Researcher: The target is the ACT domain of Escherichia coli formyltetrahydrofolate deformylase: VLRTICPDQKGLIARITNICYKHELNIVQNNEFVDHRTGRFFMRTELEGIFNDSTLLADLDSALPEGSVRELNPAGRRR

The starting design is a 67-residue minibinder: SERYVNRAFTFDPELEISAVLLRVVRLSETRDRAEYIVIVRGRRYPMAVEVPAGASDDEVVDIIANR

In silico complex, binder last:
Amino acid sequence: VLRTICPDQKGLIARITNICYKHELNIVQNNEFVDHRTGRFFMRTELEGIFNDSTLLADLDSALPEGSVRELNPAGRRR
Amino acid sequence: SERYVNRAFTFDPELEISAVLLRVVRLSETRDRAEYIVIVRGRRYPMAVEVPAGASDDEVVDIIANR
Repeated sequence: VLRTICPDQKGLIARITNICYKHELNIVQNNEFVDHRTGRFFMRTELEGIFNDSTLLADLDSALPEGSVRELNPAGRRR
Repeated sequence: SERYVNRAFTFDPELEISAVLLRVVRLSETRDRAEYIVIVRGRRYPMAVEVPAGASDDEVVDIIANR
């Protein structure tokens, strides 16, 4: 499960889904939320497929705005 | 309670990414969940975002497209 917290910014979903496409991943479920108090975008994405964690995270880091936080955990883990 | 929409719109014409707003589901008196798909070169990605309850279809599309 990929969790993303970042500044709310246009183009985030397009960039993340494009990365999922490049890595031949499926999205089982995705849930998005915006915290109006902080202006931050929260996203929980459940991925399916075979991928290399480090190359996926490197692509995500390049696509996300500065100050973003992301965490990739095995399915069924919660933080 | 739910309503079906089936509204296609463009996310990013340069990357050829589009989306379809499929339906809006009532979660509570203050929140709805908008269920949509993002289409990347024919591949479909199911997505959901929380929106204010009572948001019009146009307002929901705006919320989605500005991400």

Where do they meet?

Modeller: The binder's fifth strand pairs with the target strand carrying N30 and E32. Binder side chains cover the neighboring target helix at I13, A14, T17 and Y21, while the binder's last residue sits near target D8. These structures are computed rather than measured, so every effect on binding is a prediction.

Researcher: Is binding lost with I17->V?

Modeller: No, it's predicted to be preserved. On the binder's third strand, valine rests against target A14 as isoleucine does, so the extra carbon seems dispensable. The start remains the running best.

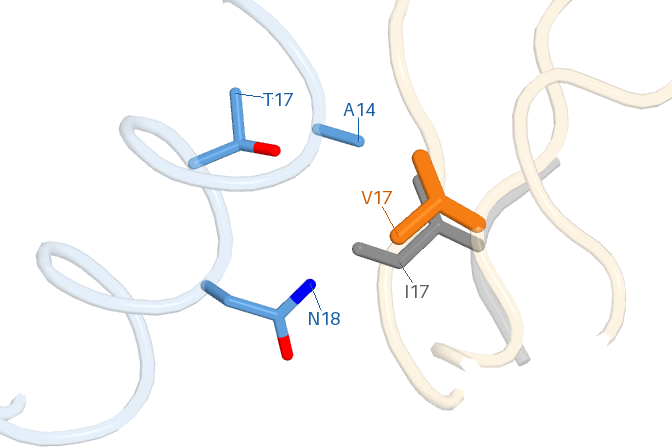
I17->V near target A14, T17 and N18, with the old side chain gray, the new one orange and target residues blue. Here and below, any dashes link polar atoms that lie close in one sampled model; the text counts only contacts that most of the models share.

Researcher: True or false: A48->S makes a weaker binder.

Modeller: False; predicted binding barely shifts. This fifth-strand residue keeps its backbone hydrogen bonds to target N30 and E32. Serine adds bonds to N31 and the N30 backbone, perhaps only repaying the cost of taking its hydroxyl out of water. Alanine stays.

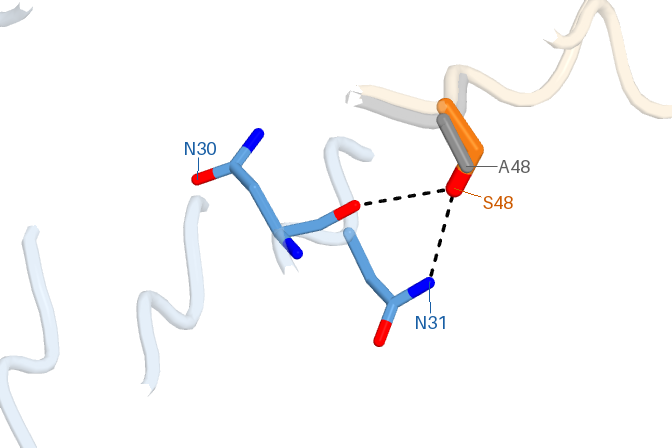
A48->S beside target N30 and N31.

Researcher: Would R43->V make the binder better?

Modeller: Probably not; predicted binding looks unchanged. Either side chain leans on target Y21 from the fifth strand, suggesting that this contact needs no positive charge. Arginine stays.

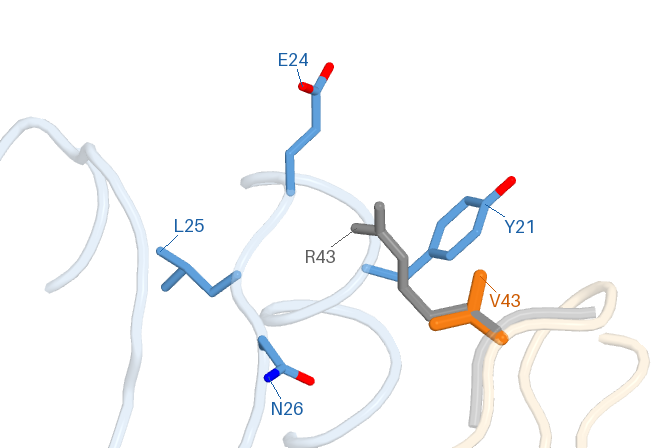
R43->V with target Y21, E24, L25 and N26.

Researcher: How would F11->L change the interaction?

Modeller: It's expected to strengthen it. Phenylalanine, on the second strand, lies against target I13 and A14, whereas leucine only grazes I13. Less bulk may let the neighbors settle, since binder I17 now reaches target N18 and binder E50 reaches target F33. This design becomes the running best.

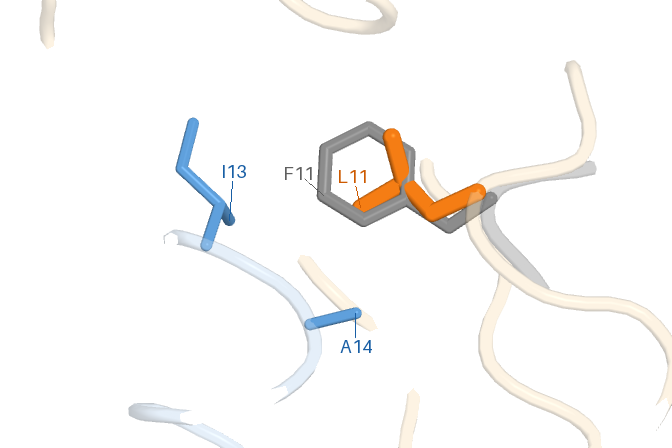
F11->L beside target I13 and A14.

Researcher: Evaluate R67->N: better binder, worse binder, or equivalent?

Modeller: Better, by prediction, and it carries forward. The terminal arginine's salt bridge to target D8 becomes a hydrogen bond, and its contact with V34 goes. Backbone bonds to target G11, L12 and I13 persist, as does packing against I13 and F41. A compact polar side chain may fit more easily at the start of this helix.

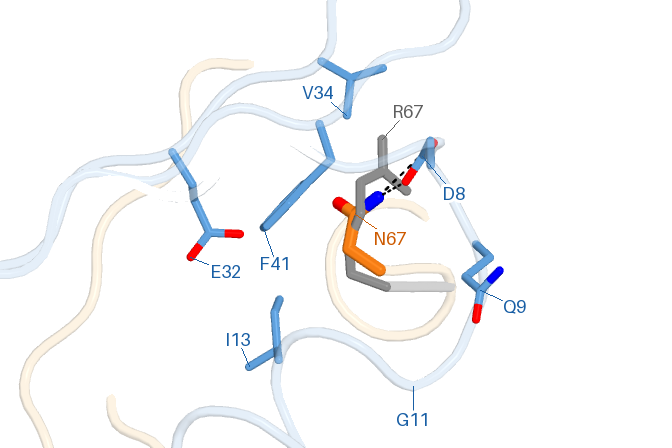
R67->N among target D8, G11, I13, V34 and F41.

Researcher: True or false: R41->G would cost some binding.

Modeller: False; computed binding is retained. The loop arginine hydrogen-bonds to target N18 and rests on Y21, while glycine merely brushes Y21. Those contacts apparently contribute little overall. The running best keeps arginine.

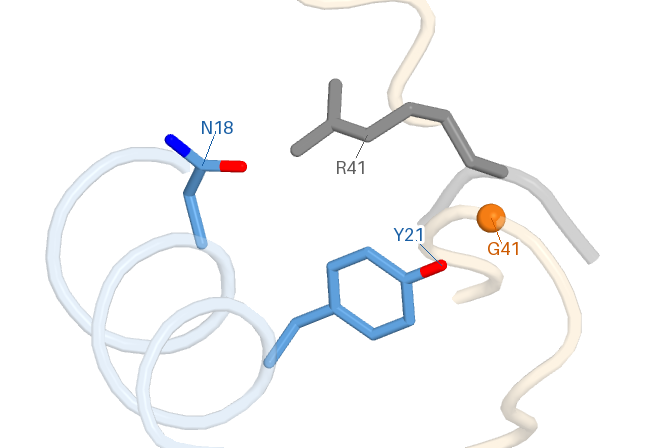
R41->G near target N18 and Y21.

Researcher: Is binding lost with V40->F?

Modeller: Yes, predicted binding declines, so valine stays. From the fourth strand, valine fits against target T17 and Y21. Phenylalanine also reaches N18, but binder I17 and R41 lose their contacts with that residue. Despite new contacts elsewhere, the ring probably crowds this face of the helix.

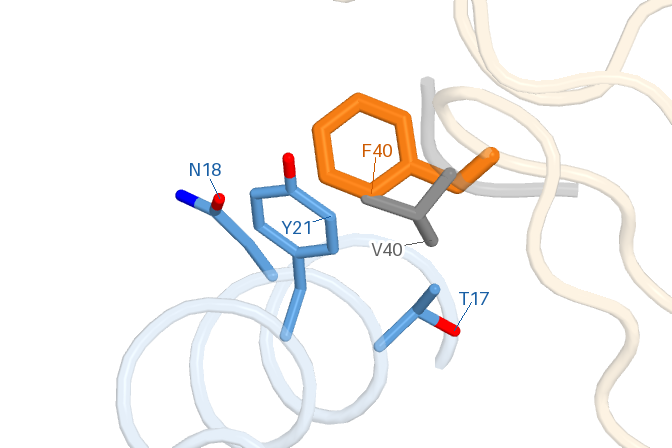
V40->F against target T17, N18 and Y21.

Researcher: True or false: R43->M weakens the binder.

Modeller: False; modelled binding hardly moves. In the running best, arginine touches target Y21 and hydrogen-bonds to the L25 backbone. Methionine keeps only the Y21 contact, so that bond looks optional. The mutation isn't kept.

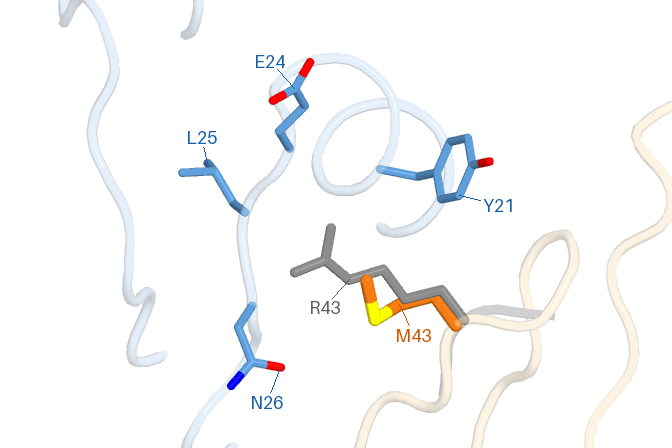
R43->M with target Y21, E24, L25 and N26.

Researcher: Would A48->T improve the binder?

Modeller: Probably not; the prediction is about the same. Like serine, threonine preserves the strand pairing and adds hydrogen bonds to target N31 and the N30 backbone. The main chain seems to matter most here, and alanine remains.

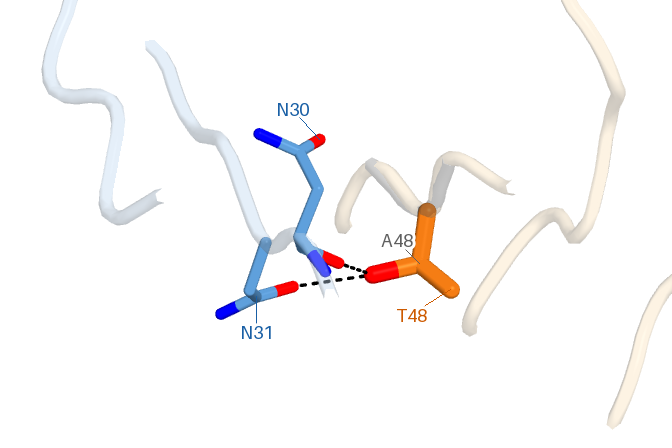
A48->T beside target N30 and N31.

Researcher: How would V40->I change the interaction?

Modeller: It isn't expected to change it. Isoleucine covers target T17 and Y21 as valine does, though binder R41 loses its bond to target N18. There appears to be room for an extra carbon, if not a ring. Valine stays.

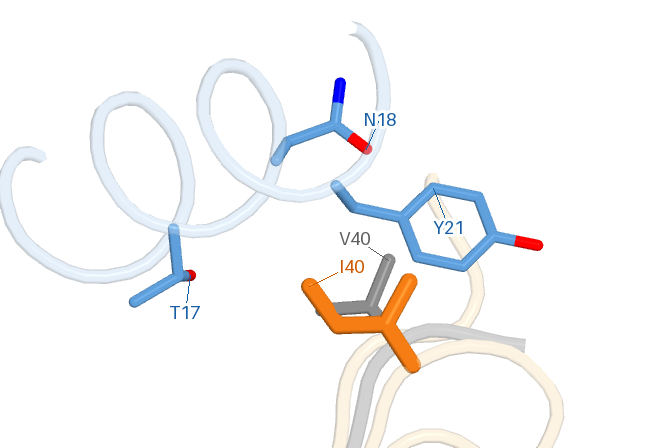
V40->I against target T17, N18 and Y21.

Researcher: Is I17->A better, worse, or equivalent?

Modeller: Equivalent, as modelled. Alanine keeps the contact with target A14 but no longer reaches N18, and some hydrogen bonds elsewhere disappear. Binder L15 may compensate by meeting target A14 and R15 and bonding to N18 through the backbone. Isoleucine stays.

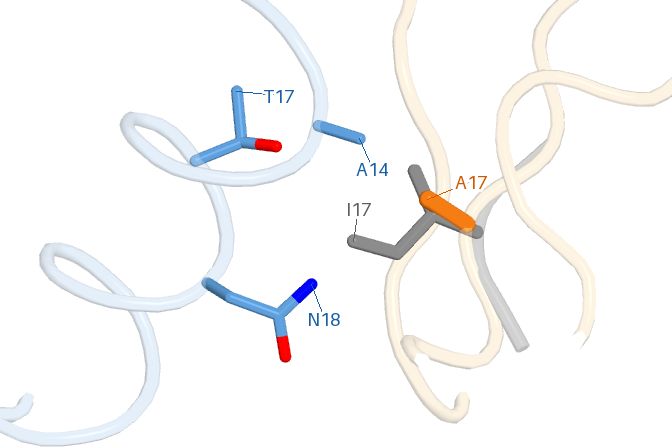
I17->A near target A14, T17 and N18.

Researcher: True or false: Y45->T would cost the binder some binding.

Modeller: True, and the predicted loss is large. This fifth-strand tyrosine nestles among target T17, C20, Y21 and I27 and hydrogen-bonds to the backbone of Y21 and L25. Threonine retains only the I27 contact, presumably being too short to fill the space or deliver its hydroxyl. Tyrosine stays.

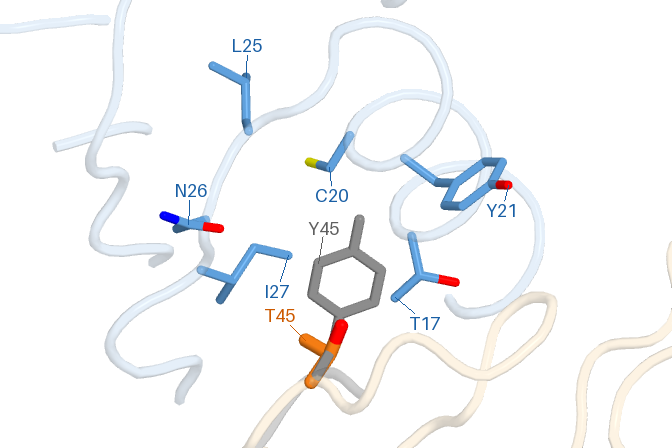
Y45->T among target T17, C20, Y21, L25 and I27.

Researcher: Is binding lost with V49->G?

Modeller: No, a gain is predicted, making this design the running best. Valine on the pairing strand presses against target E32, which glycine scarcely meets. No new contact appears, so the contacts don't explain the gain.

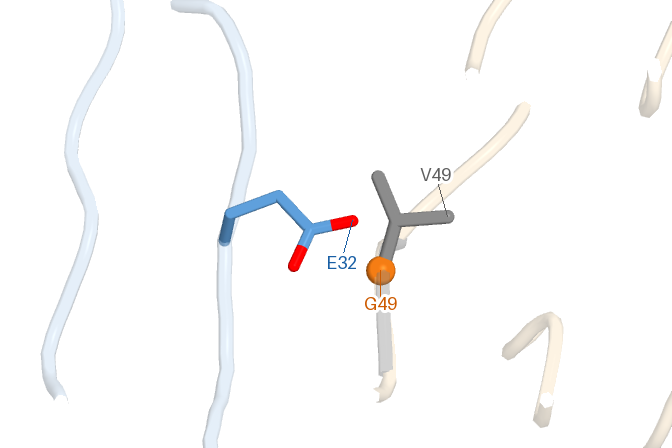
V49->G beside target E32.

Researcher: True or false: E50->I makes a weaker binder.

Modeller: False; computed binding stays level. Both residues continue the strand pairing with target E32 and lie against F33, suggesting that charge matters little here. Glutamate remains.

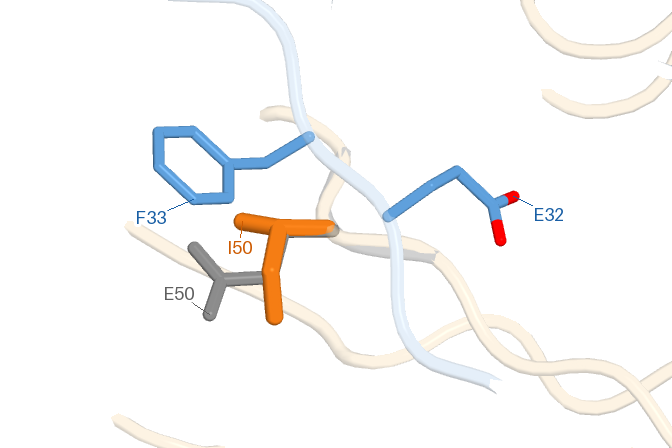
E50->I with target E32 and F33.

Researcher: Would A48->S help now that its neighbor is glycine?

Modeller: Probably not; predicted binding again looks unchanged. Serine adds the same bonds to target N31 and the N30 backbone, while binder Y45 loses touch with target T17. The running best keeps alanine.

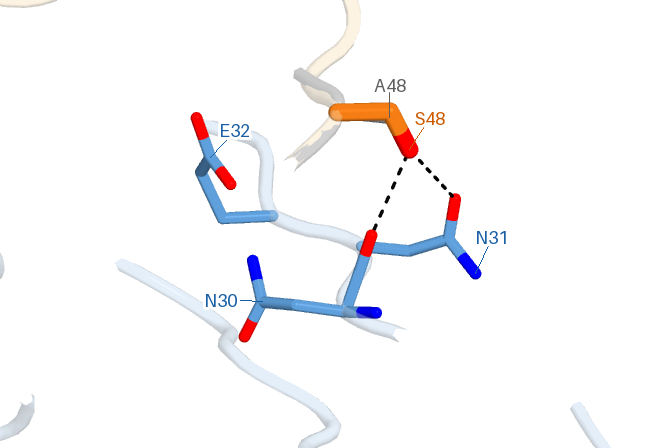
A48->S beside target N30, N31 and E32.

Researcher: How would N67->I change the interaction?

Modeller: It's predicted to weaken it greatly. Isoleucine keeps the backbone bonds and the packing against target I13 and F41, and adds V34, but cannot hydrogen-bond to D8. Both arginine and asparagine engage that carboxylate, so leaving it without a polar partner is a likely cause. Asparagine stays.

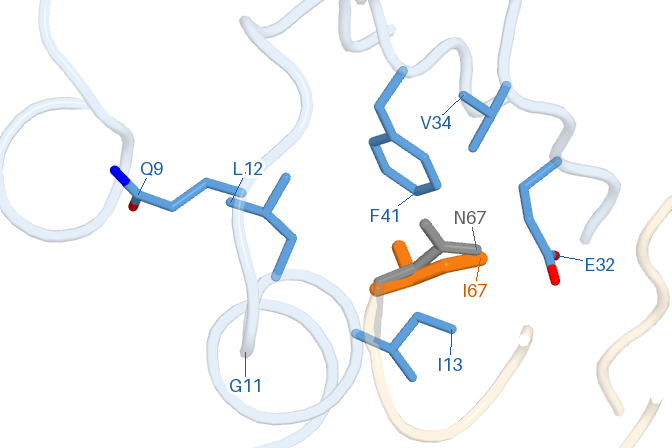
N67->I among target G11, L12, I13, V34 and F41.

Researcher: Evaluate M47->S: better, worse, or equivalent?

Modeller: Better in the predictions, and it becomes the running best. Methionine on the pairing strand touches target T17 and N30. Serine gives up T17 but hydrogen-bonds to N30, and binder P46 gains a backbone bond to that same residue. Closer strand pairing may outweigh the packing lost here and nearby.

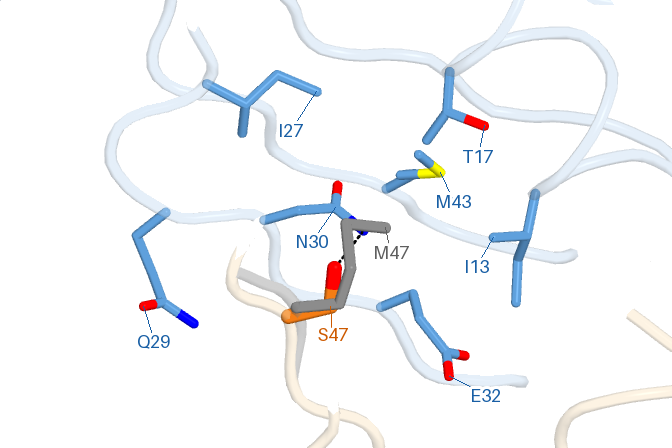
M47->S with target I13, T17, I27 and N30.

Researcher: True or false: I17->F would cost some binding.

Modeller: True; modelled binding falls sharply, so isoleucine stays. Phenylalanine adds target T17 to the existing A14 and N18 contacts, but binder V38 and V40 lose T17, and binder R41 loses its bond to N18. The ring seems to wedge its neighbors off the helix.

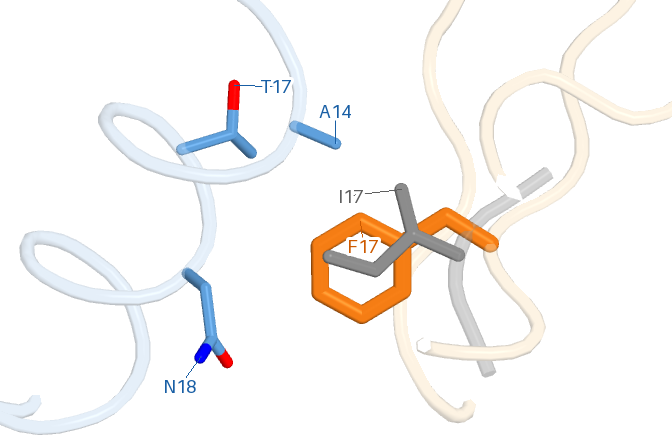
I17->F near target A14, T17 and N18.

Researcher: Which design is best overall?

Modeller: The one carrying F11->L/M47->S/V49->G/R67->N, which is predicted to bind far better than the start, with a confidently modelled interface: SERYVNRAFTLDPELEISAVLLRVVRLSETRDRAEYIVIVRGRRYPSAGEVPAGASDDEVVDIIANN

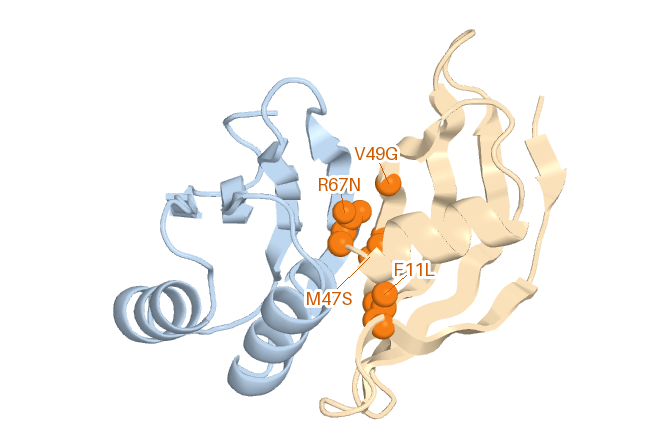
The whole final complex, with the target pale blue, the binder pale orange and side chains that differ from the start as orange spheres.

Researcher: What does this target want from a binder?

Modeller: The predictions favor a strand whose backbone pairs with target N30 and E32 through binder positions 46, 48 and 50, with serine at 47 and glycine at 49. They favor tyrosine at binder 45, reaching between target Y21 and I27, and a compact polar residue at binder 67 that bonds to target D8 while its backbone holds the start of the helix.

Against that helix, they favor modest aliphatic side chains: leucine at binder 11, isoleucine or something smaller at 17, and valine or isoleucine at 40. The substitutions tried at binder 41, 43, 48 and 50 make little difference. They argue against phenylalanine at 11, 17 or 40, a short side chain at 45, and a nonpolar one at 67.